Substitutions in an antibody against an HTH-type transcriptional regulator

A phenylalanine on a helix, its ring surrounded by antibody loops, marks this site on an HTH-type transcriptional regulator from Cupriavidus necator. The binder is an antibody Fv, numbered sequentially along each chain. All structures and outcomes here come from computation, not from measurement.

Target sequence: MHLSPLAHLLIAHLNELASHCGLTRTAGQILGLLYIAPRPLNADEIVFALNRSRSNISVGLKELDSWNLTQPSRTDVPRDRREYVRVPADVWISFRTLAAERKRREIDPAVAALRALRKEVGTGEDDAHLLARIDALLELLTLLGSWLDGMQRLDDEALRDAMRHGAAQERP

Starting design: VH: QVQLQESGPGLVKPSETLSLTCTVSGGSISSSGSLWTWIRQSPGKGLEWIGHIFGEDKTYYNPSLKSRLTISIDTSKTQFSLKLSSVTAADTAIYYCVRREDELDDIIWGQGTMVTVSS VL: DIQMTQSPSSLSASVGDRVTITCQASQDTLGSINWYQQKPGKAPKLLIYDTDKLQTGVPSRFSGSGSGTDFTFTISSLQPEDIATYFCQHMNLWGVAFGGGTKVEIK

Predicted starting complex, target first:
Amino acid sequence: MHLSPLAHLLIAHLNELASHCGLTRTAGQILGLLYIAPRPLNADEIVFALNRSRSNISVGLKELDSWNLTQPSRTDVPRDRREYVRVPADVWISFRTLAAERKRREIDPAVAALRALRKEVGTGEDDAHLLARIDALLELLTLLGSWLDGMQRLDDEALRDAMRHGAAQERP
Amino acid sequence: QVQLQESGPGLVKPSETLSLTCTVSGGSISSSGSLWTWIRQSPGKGLEWIGHIFGEDKTYYNPSLKSRLTISIDTSKTQFSLKLSSVTAADTAIYYCVRREDELDDIIWGQGTMVTVSS
Amino acid sequence: DIQMTQSPSSLSASVGDRVTITCQASQDTLGSINWYQQKPGKAPKLLIYDTDKLQTGVPSRFSGSGSGTDFTFTISSLQPEDIATYFCQHMNLWGVAFGGGTKVEIK
Repeated sequence: MHLSPLAHLLIAHLNELASHCGLTRTAGQILGLLYIAPRPLNADEIVFALNRSRSNISVGLKELDSWNLTQPSRTDVPRDRREYVRVPADVWISFRTLAAERKRREIDPAVAALRALRKEVGTGEDDAHLLARIDALLELLTLLGSWLDGMQRLDDEALRDAMRHGAAQERP
Repeated sequence: QVQLQESGPGLVKPSETLSLTCTVSGGSISSSGSLWTWIRQSPGKGLEWIGHIFGEDKTYYNPSLKSRLTISIDTSKTQFSLKLSSVTAADTAIYYCVRREDELDDIIWGQGTMVTVSS
Repeated sequence: DIQMTQSPSSLSASVGDRVTITCQASQDTLGSINWYQQKPGKAPKLLIYDTDKLQTGVPSRFSGSGSGTDFTFTISSLQPEDIATYFCQHMNLWGVAFGGGTKVEIK
């Protein structure tokens, strides 16, 4: 594996973006490294590239696996039995995966929790205000969840098109 | 117990090639999992990275030295080497070899060897 | 490339004093740094690795902290045997950078 000195700067920027999406610092650094690497990497290569302990890298790789952001890979090198890992070369695949996992981890449970709380709201006047506020949150989160599900059904060209034009629509 | 020992001439004439060898003893060595580094310390200066080799053939050099520098490893002899051509008085320093394994606390320094560039 | 700016360049303190040394990286280090102690005629000795982890056999009066670009090394109660020069270090596959060193002396 051969990476240029600019790789350090790029990994730092990709990690900053990943942290805003809910990944730990270590997982974000690994994701960034794997994205720019010209081939799948094993854990030793990741350790030396990032200057992180093997245990720290193992935890980060488990996190990325739990987000479905990495895939195991085999090397073509004869007699190499080490486990290699990769990410998709197409960054849009990783973007879609991250969006789907955030919906599953955050939006879906919040909707479920709010629905459960809604069932326990009483019938008093103070309860009517509370119910209205819960219903407003449910509407927002349900719409966001549906939008994210709809995004996953678009092909790549349609998704890019929707993103280019979504902010350009003006509404009163 | 793993130990590193630098060896080579202590005096080198200007314009000649400085050649050092680091010998590893007292333990096993992983040729594919180790980072082998040369560092120097000149009088009145701090520590300066020269370069390192990862595996058997992945070399990374300090840009200021790259044009004069060769680092190589011989895993069969558990040694790695430094060659720095066209030396000047600015290359007078204590030269250290350093090995890092895959754990962050597994860093071993050699004892250092003084190299003087003088006519 | 990453550069490490270490301060102060020297200090004098009394036995028992708290000593603090800082290093600032020119850009995010992506991770961790090391701290070394060097006595005259000796190779640097690793004291702190991974920013805040104590190397085996190193007294607990030594500590480190920080992240990103700003790092601190502390001796909680200076002892006579702590007279030395201290260096921070960042390393990765693309290079190694050291601070300029801090010479610690006893008043």

Binder residues are labelled heavy or light, and all others belong to the target. At the start, that phenylalanine, Phe48, lies against heavy Leu35, heavy Phe54, heavy Arg100 and light Leu93.

Trial 1, heavy Lys58Asp + heavy Asp102Ser, comes out ahead of the starting design in the prediction and becomes the incumbent. Heavy Lys58 has no steady contact, whereas the aspartate hydrogen-bonds to the Met1 backbone and rests against His2. Heavy 102 trades a salt bridge with Arg54 for contact with Phe48, and light Ser32 gains backbone hydrogen bonds to Asn51. Either substitution could account for the gain.

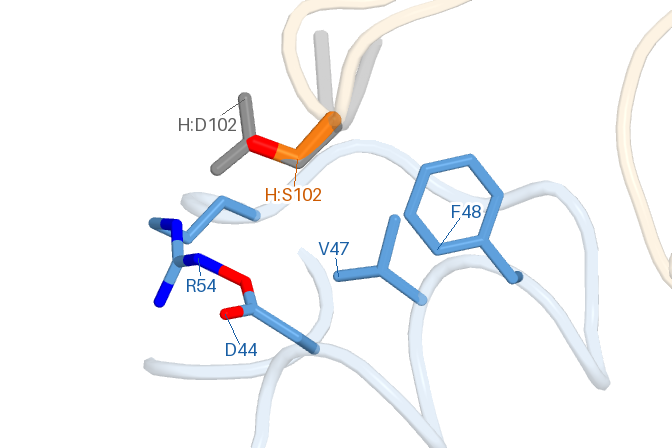
Heavy Asp102Ser, with the old side chain in gray, the new one in orange, and target Asp44, Val47, Phe48 and Arg54 in blue. Throughout, dashed lines are the polar contacts of just the one model drawn; the discussion ignores those that don't recur across predictions.

Trial 2, heavy Tyr60Asp + heavy Leu104Phe, is about level with the incumbent, which stays. Heavy 60 moves its hydrogen bond from the Met1 backbone to His2. Heavy Leu104 lies against Arg52 and Ser53, but the phenylalanine finds no lasting partner. New contacts elsewhere, including heavy Asp105 with Ser53, may compensate.

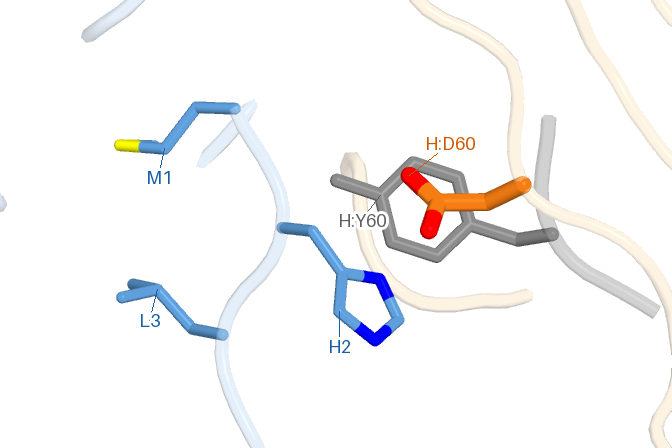
Heavy Tyr60Asp beside target Met1, His2 and Leu3.

Trial 3, heavy Leu35Met + light Gly31Tyr, makes little difference to the prediction and is not kept. Methionine covers Phe48 as leucine does. Light Gly31 only grazes the target, while the tyrosine reaches His8 and Leu50. However, light Leu30 loses His8 and light Ser32 loses its backbone pairing with Asn51, so gains and losses may cancel.

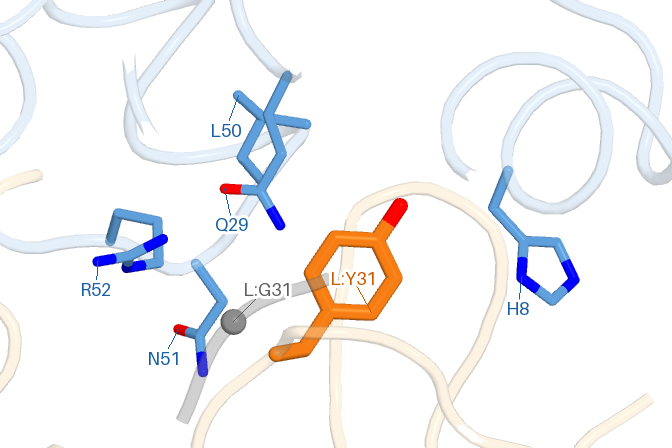
Light Gly31Tyr with target His8, Gln29, Leu50, Asn51 and Arg52.

In trial 4, light Leu30Phe roughly ties with the incumbent, so leucine remains. The leucine sits against His8, Ile11, Ala12 and Gln29, with a backbone hydrogen bond to Gln29. The ring exchanges Gln29 for Leu50 and keeps the rest, while light Ser32 again loses its backbone pairing. This patch appears to accept a larger hydrophobic group without rewarding it.

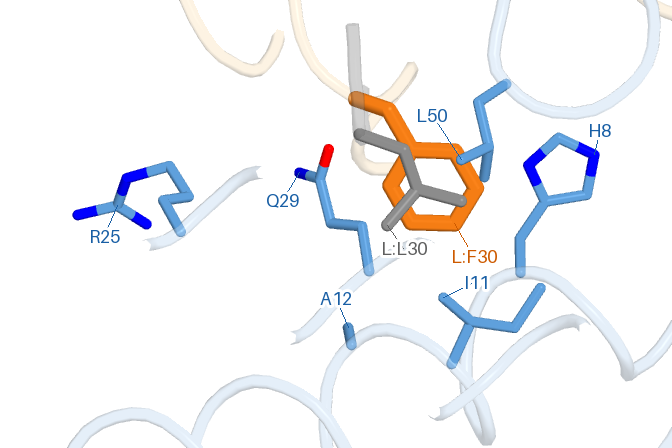
Light Leu30Phe among target His8, Ile11, Ala12, Gln29 and Leu50.

Trial 5, heavy Asp58Leu + light Leu30Ile, comes out behind in the prediction. The variant cannot be placed reliably on the target, so its contacts are unknown. Leucine lacks the aspartate's ability to accept a side-chain hydrogen bond from Met1, and isoleucine branches closer to the backbone, which might fit poorly beside His8 and Ile11. Neither explanation is tested alone.

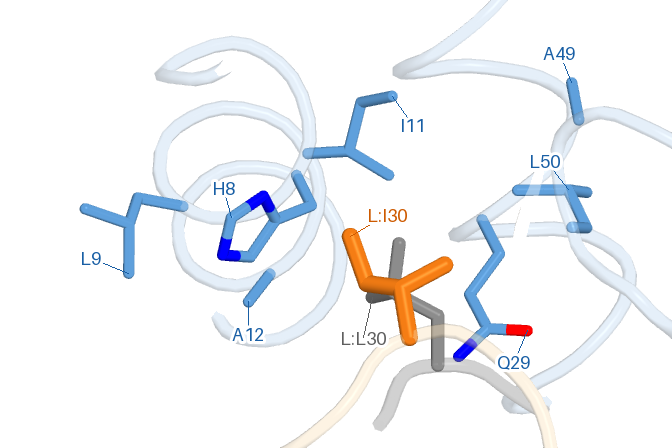
Light Leu30Ile with target His8, Ile11, Ala12, Gln29 and their neighbors.

With light Ser32Arg + light His90Asp, trial 6 falls far behind. In the incumbent, light Ser32 bonds to Asn51 through its backbone, and light His90 only brushes His8. The modelling gives no dependable arrangement for the variant. A bulky arginine might crowd the Asn51 loop, or the new aspartate might unsettle the antibody's own loops.

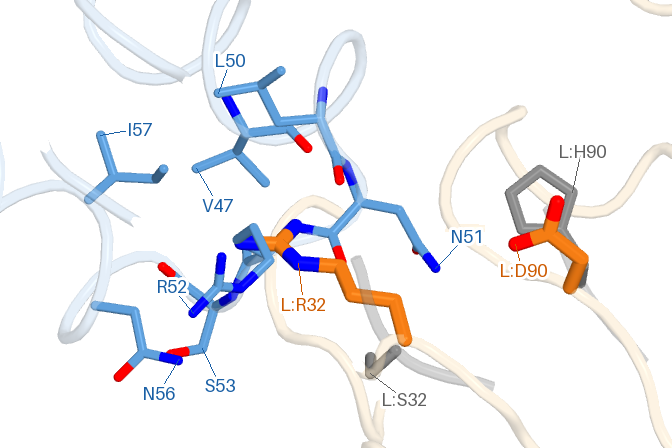
Light Ser32Arg + light His90Asp, laid onto the earlier design's pose, near target Leu50, Asn51, Arg52 and Ser53.

Trial 7, heavy Gly33Ala + light Met91Ile, comes out ahead, and both substitutions join the incumbent. The contacts do not explain why. Heavy 33 still only skims Asp44 and Phe48, and light 91 keeps its backbone hydrogen bond to Asn51. Both new residues are less flexible than those they replace, so one or both may steady the loops.

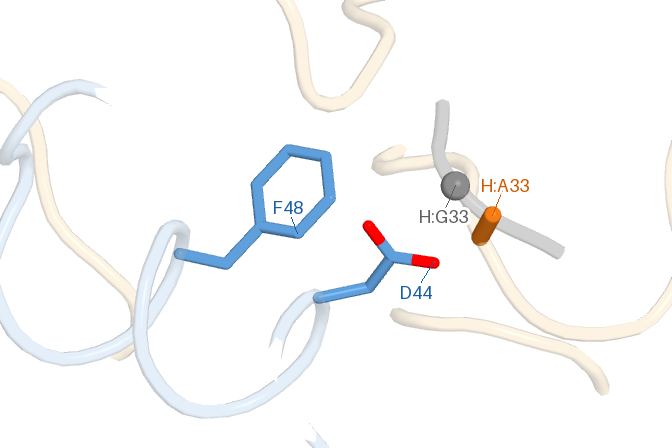
Heavy Gly33Ala beside target Asp44 and Phe48.

In trial 8, heavy Asp58Ile + heavy Leu104Ala lands behind the new incumbent. Heavy Asp58 hydrogen-bonds to the Met1 backbone and to His2, and heavy Leu104 leans on Arg52 and Ser53. Neither replacement stays in touch with the target. Losing the polar anchor, the leucine's reach, or both probably outweighs the packing gained elsewhere on Asp44, Val47 and Asn51.

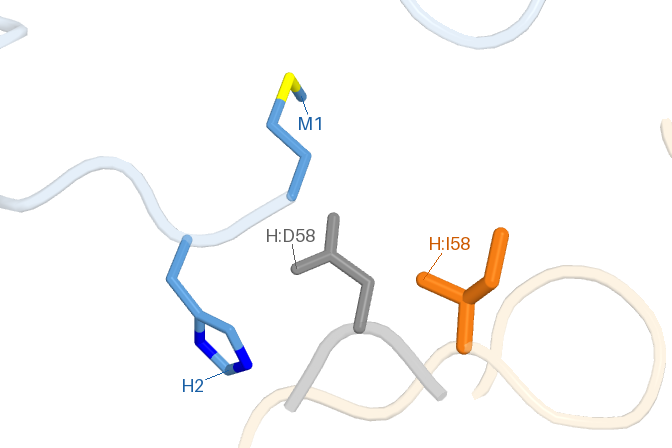
Heavy Asp58Ile with target Met1 and His2.

Trial 9, light Asp28Lys + light Leu30Ser, comes out far behind in the prediction. Reversing the charge at light 28 replaces a salt bridge to Arg25 with one to Glu16, and the backbone hydrogen bond to His8 disappears. Serine at light 30 bonds to the His8 backbone and still touches Ile11, but gives up Ala12 and backbone bonds to Arg25 and Gln29. The new polar contacts seem a poor exchange for the original charge pairing and hydrophobic cover.

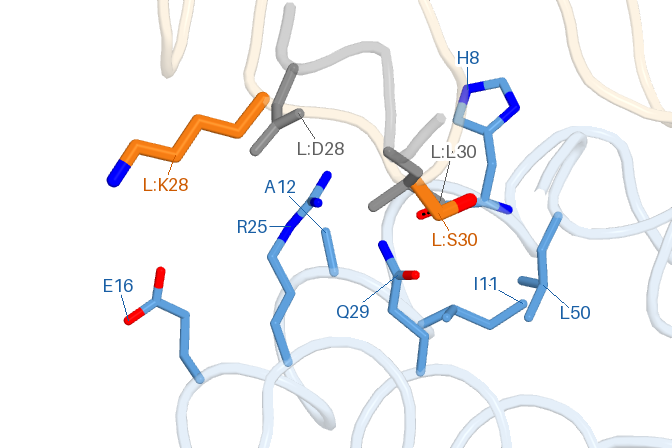
Light Asp28Lys + light Leu30Ser with target His8, Ile11, Ala12, Glu16, Arg25 and Gln29.

Heavy Ser32Asp + heavy Arg100Thr leaves trial 10 far behind the incumbent. Heavy 32 still hydrogen-bonds to Arg82, now through its backbone. Threonine at heavy 100 keeps contact with Phe48 but lacks the long arginine's hydrogen bond to Asn51. That loss is a plausible cause, although the paired change cannot establish it.

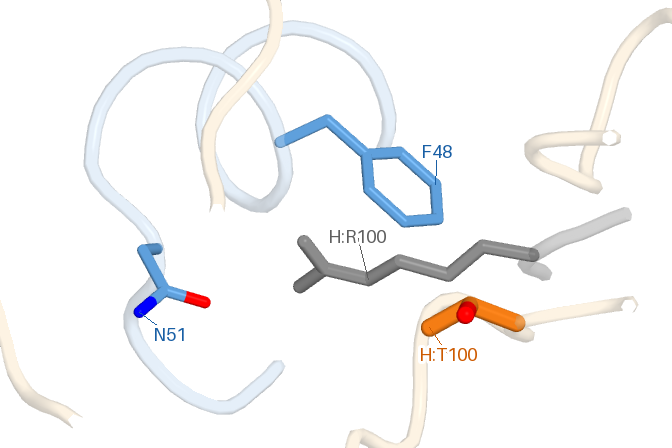
Heavy Arg100Thr beside target Phe48 and Asn51.

Trial 11, heavy Ser102Glu, comes out behind. The serine hydrogen-bonds to Asp44 and touches Phe48. Glutamate restores the salt bridge to Arg54 seen with the starting aspartate, but gives up the serine's contacts and brings a negative charge close to Asp44. A small neutral residue appears to suit this spot better, which is consistent with trial 1.

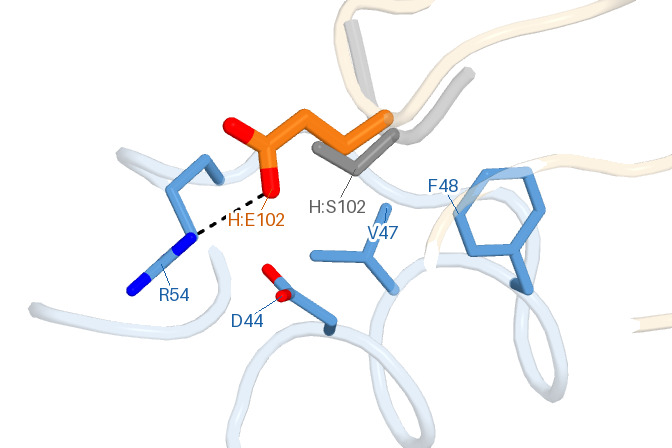
Heavy Ser102Glu among target Asp44, Val47, Phe48 and Arg54.

In trial 12, heavy Arg100Glu puts the design far behind in the prediction. As with threonine, contact with Phe48 survives and the hydrogen bond to Asn51 does not. Light Ser32 also loses a bond to Asn51. This single substitution isolates the arginine's importance, which probably comes from its reach and hydrogen-bond donors, though the reversed charge may add to the cost.

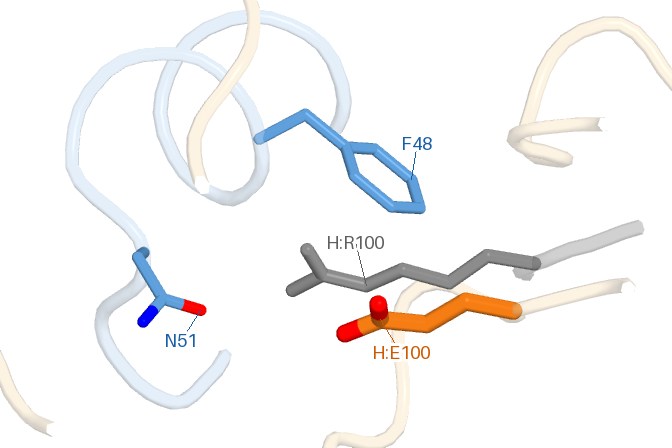
Heavy Arg100Glu with target Phe48 and Asn51.

Trial 13, heavy Ser32Pro, finishes about even with the incumbent and is not carried forward. The serine's hydrogen bond to Arg82 gives way to proline packing against the same residue, suggesting that this bond is dispensable.

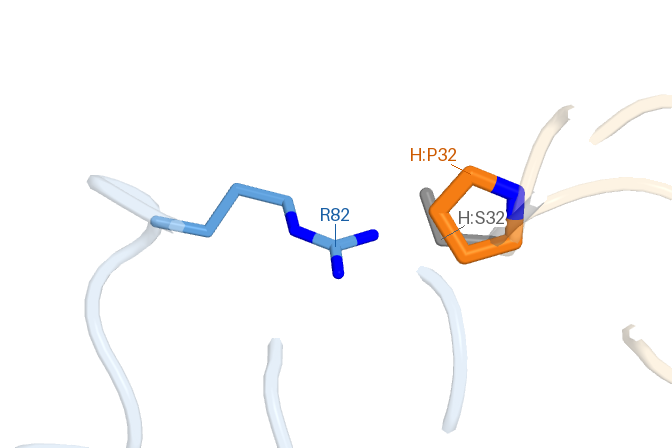
Heavy Ser32Pro next to target Arg82.

Trial 14, light Trp94Met, comes out far ahead in the prediction and becomes the incumbent. Tryptophan touches Leu3, Ala7, Leu33 and Ala49, whereas methionine touches Leu3, Ala7 and His8. The heavy chain also engages the target's N-terminus further: heavy Phe54 meets Met1, heavy Asp58 bonds to the His2 backbone, and heavy Tyr60 meets Leu3. The slimmer, flexible side chain may let this segment settle between the chains, outweighing losses elsewhere, such as the bond from light Ile91 to Asn51.

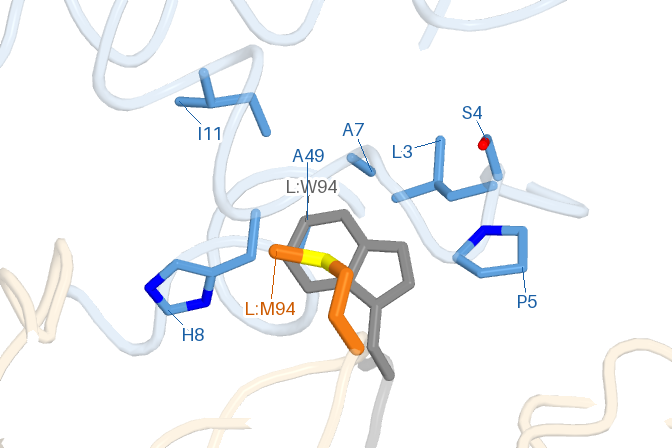
Light Trp94Met with target Leu3, Ala7, His8, Ala49 and nearby residues.

With heavy Leu104Ser, trial 15 drops far behind. Leucine spans Asn51, Arg52 and Ser53, while serine holds no steady contact, and some heavy-chain contacts with Met1 and His2 also vanish. Phenylalanine loses contact too in trial 2, yet that pair stays level, so lost packing may not be the whole explanation. Hydrophobic bulk might also support the loop's shape, which would fit the alanine result as well.

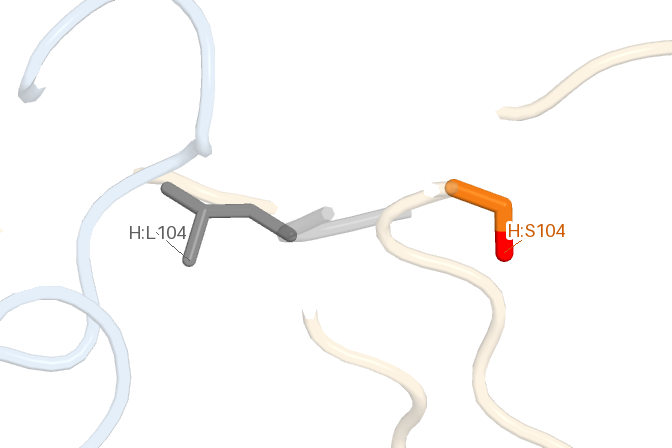
Heavy Leu104Ser, with the old binder laid onto the new pose and no target residue close enough to draw.

The best design is the one from trial 14, which comes out far ahead of the start and has a confidently predicted interface. It carries heavy Gly33Ala + heavy Lys58Asp + heavy Asp102Ser + light Met91Ile + light Trp94Met.

Final design: VH: QVQLQESGPGLVKPSETLSLTCTVSGGSISSSASLWTWIRQSPGKGLEWIGHIFGEDDTYYNPSLKSRLTISIDTSKTQFSLKLSSVTAADTAIYYCVRRESELDDIIWGQGTMVTVSS VL: DIQMTQSPSSLSASVGDRVTITCQASQDTLGSINWYQQKPGKAPKLLIYDTDKLQTGVPSRFSGSGSGTDFTFTISSLQPEDIATYFCQHINLMGVAFGGGTKVEIK

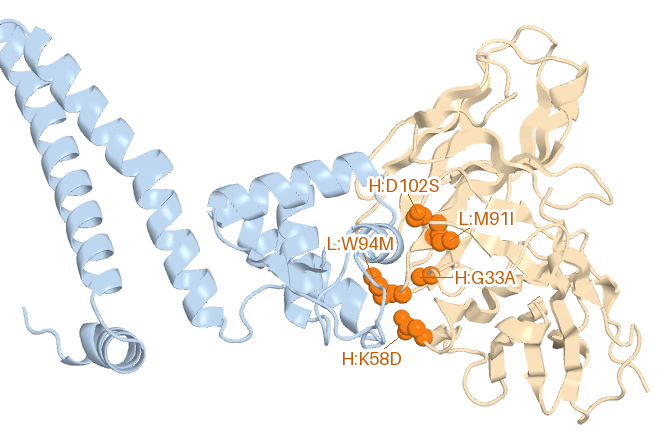
The whole final complex, with the target in pale blue, the binder in pale orange, and side chains that differ from the start as orange spheres.

Against this target, the predictions favor a binder that covers Phe48 with hydrophobic residues, here heavy Leu35 and heavy Phe54, and holds the neighboring Asn51 loop. That loop calls for arginine at heavy 100, a large hydrophobic residue at heavy 104, and probably a small one such as serine at light 32. Beside Asp44, heavy 102 fares best small and neutral. At the N-terminus, the clearest preference is methionine over tryptophan at light 94, with paired trials also supporting aspartate at heavy 58. Leucine or phenylalanine at light 30 suits the Ile11 and Ala12 patch, and aspartate at light 28 appears to suit Arg25.

The predictions disfavor glutamate at heavy 100 or heavy 102 and serine at heavy 104. Less certainly, because these changes come in pairs, they also disfavor hydrophobic residues at heavy 58, lysine at light 28 with serine at light 30, and added charges at light 32 and light 90.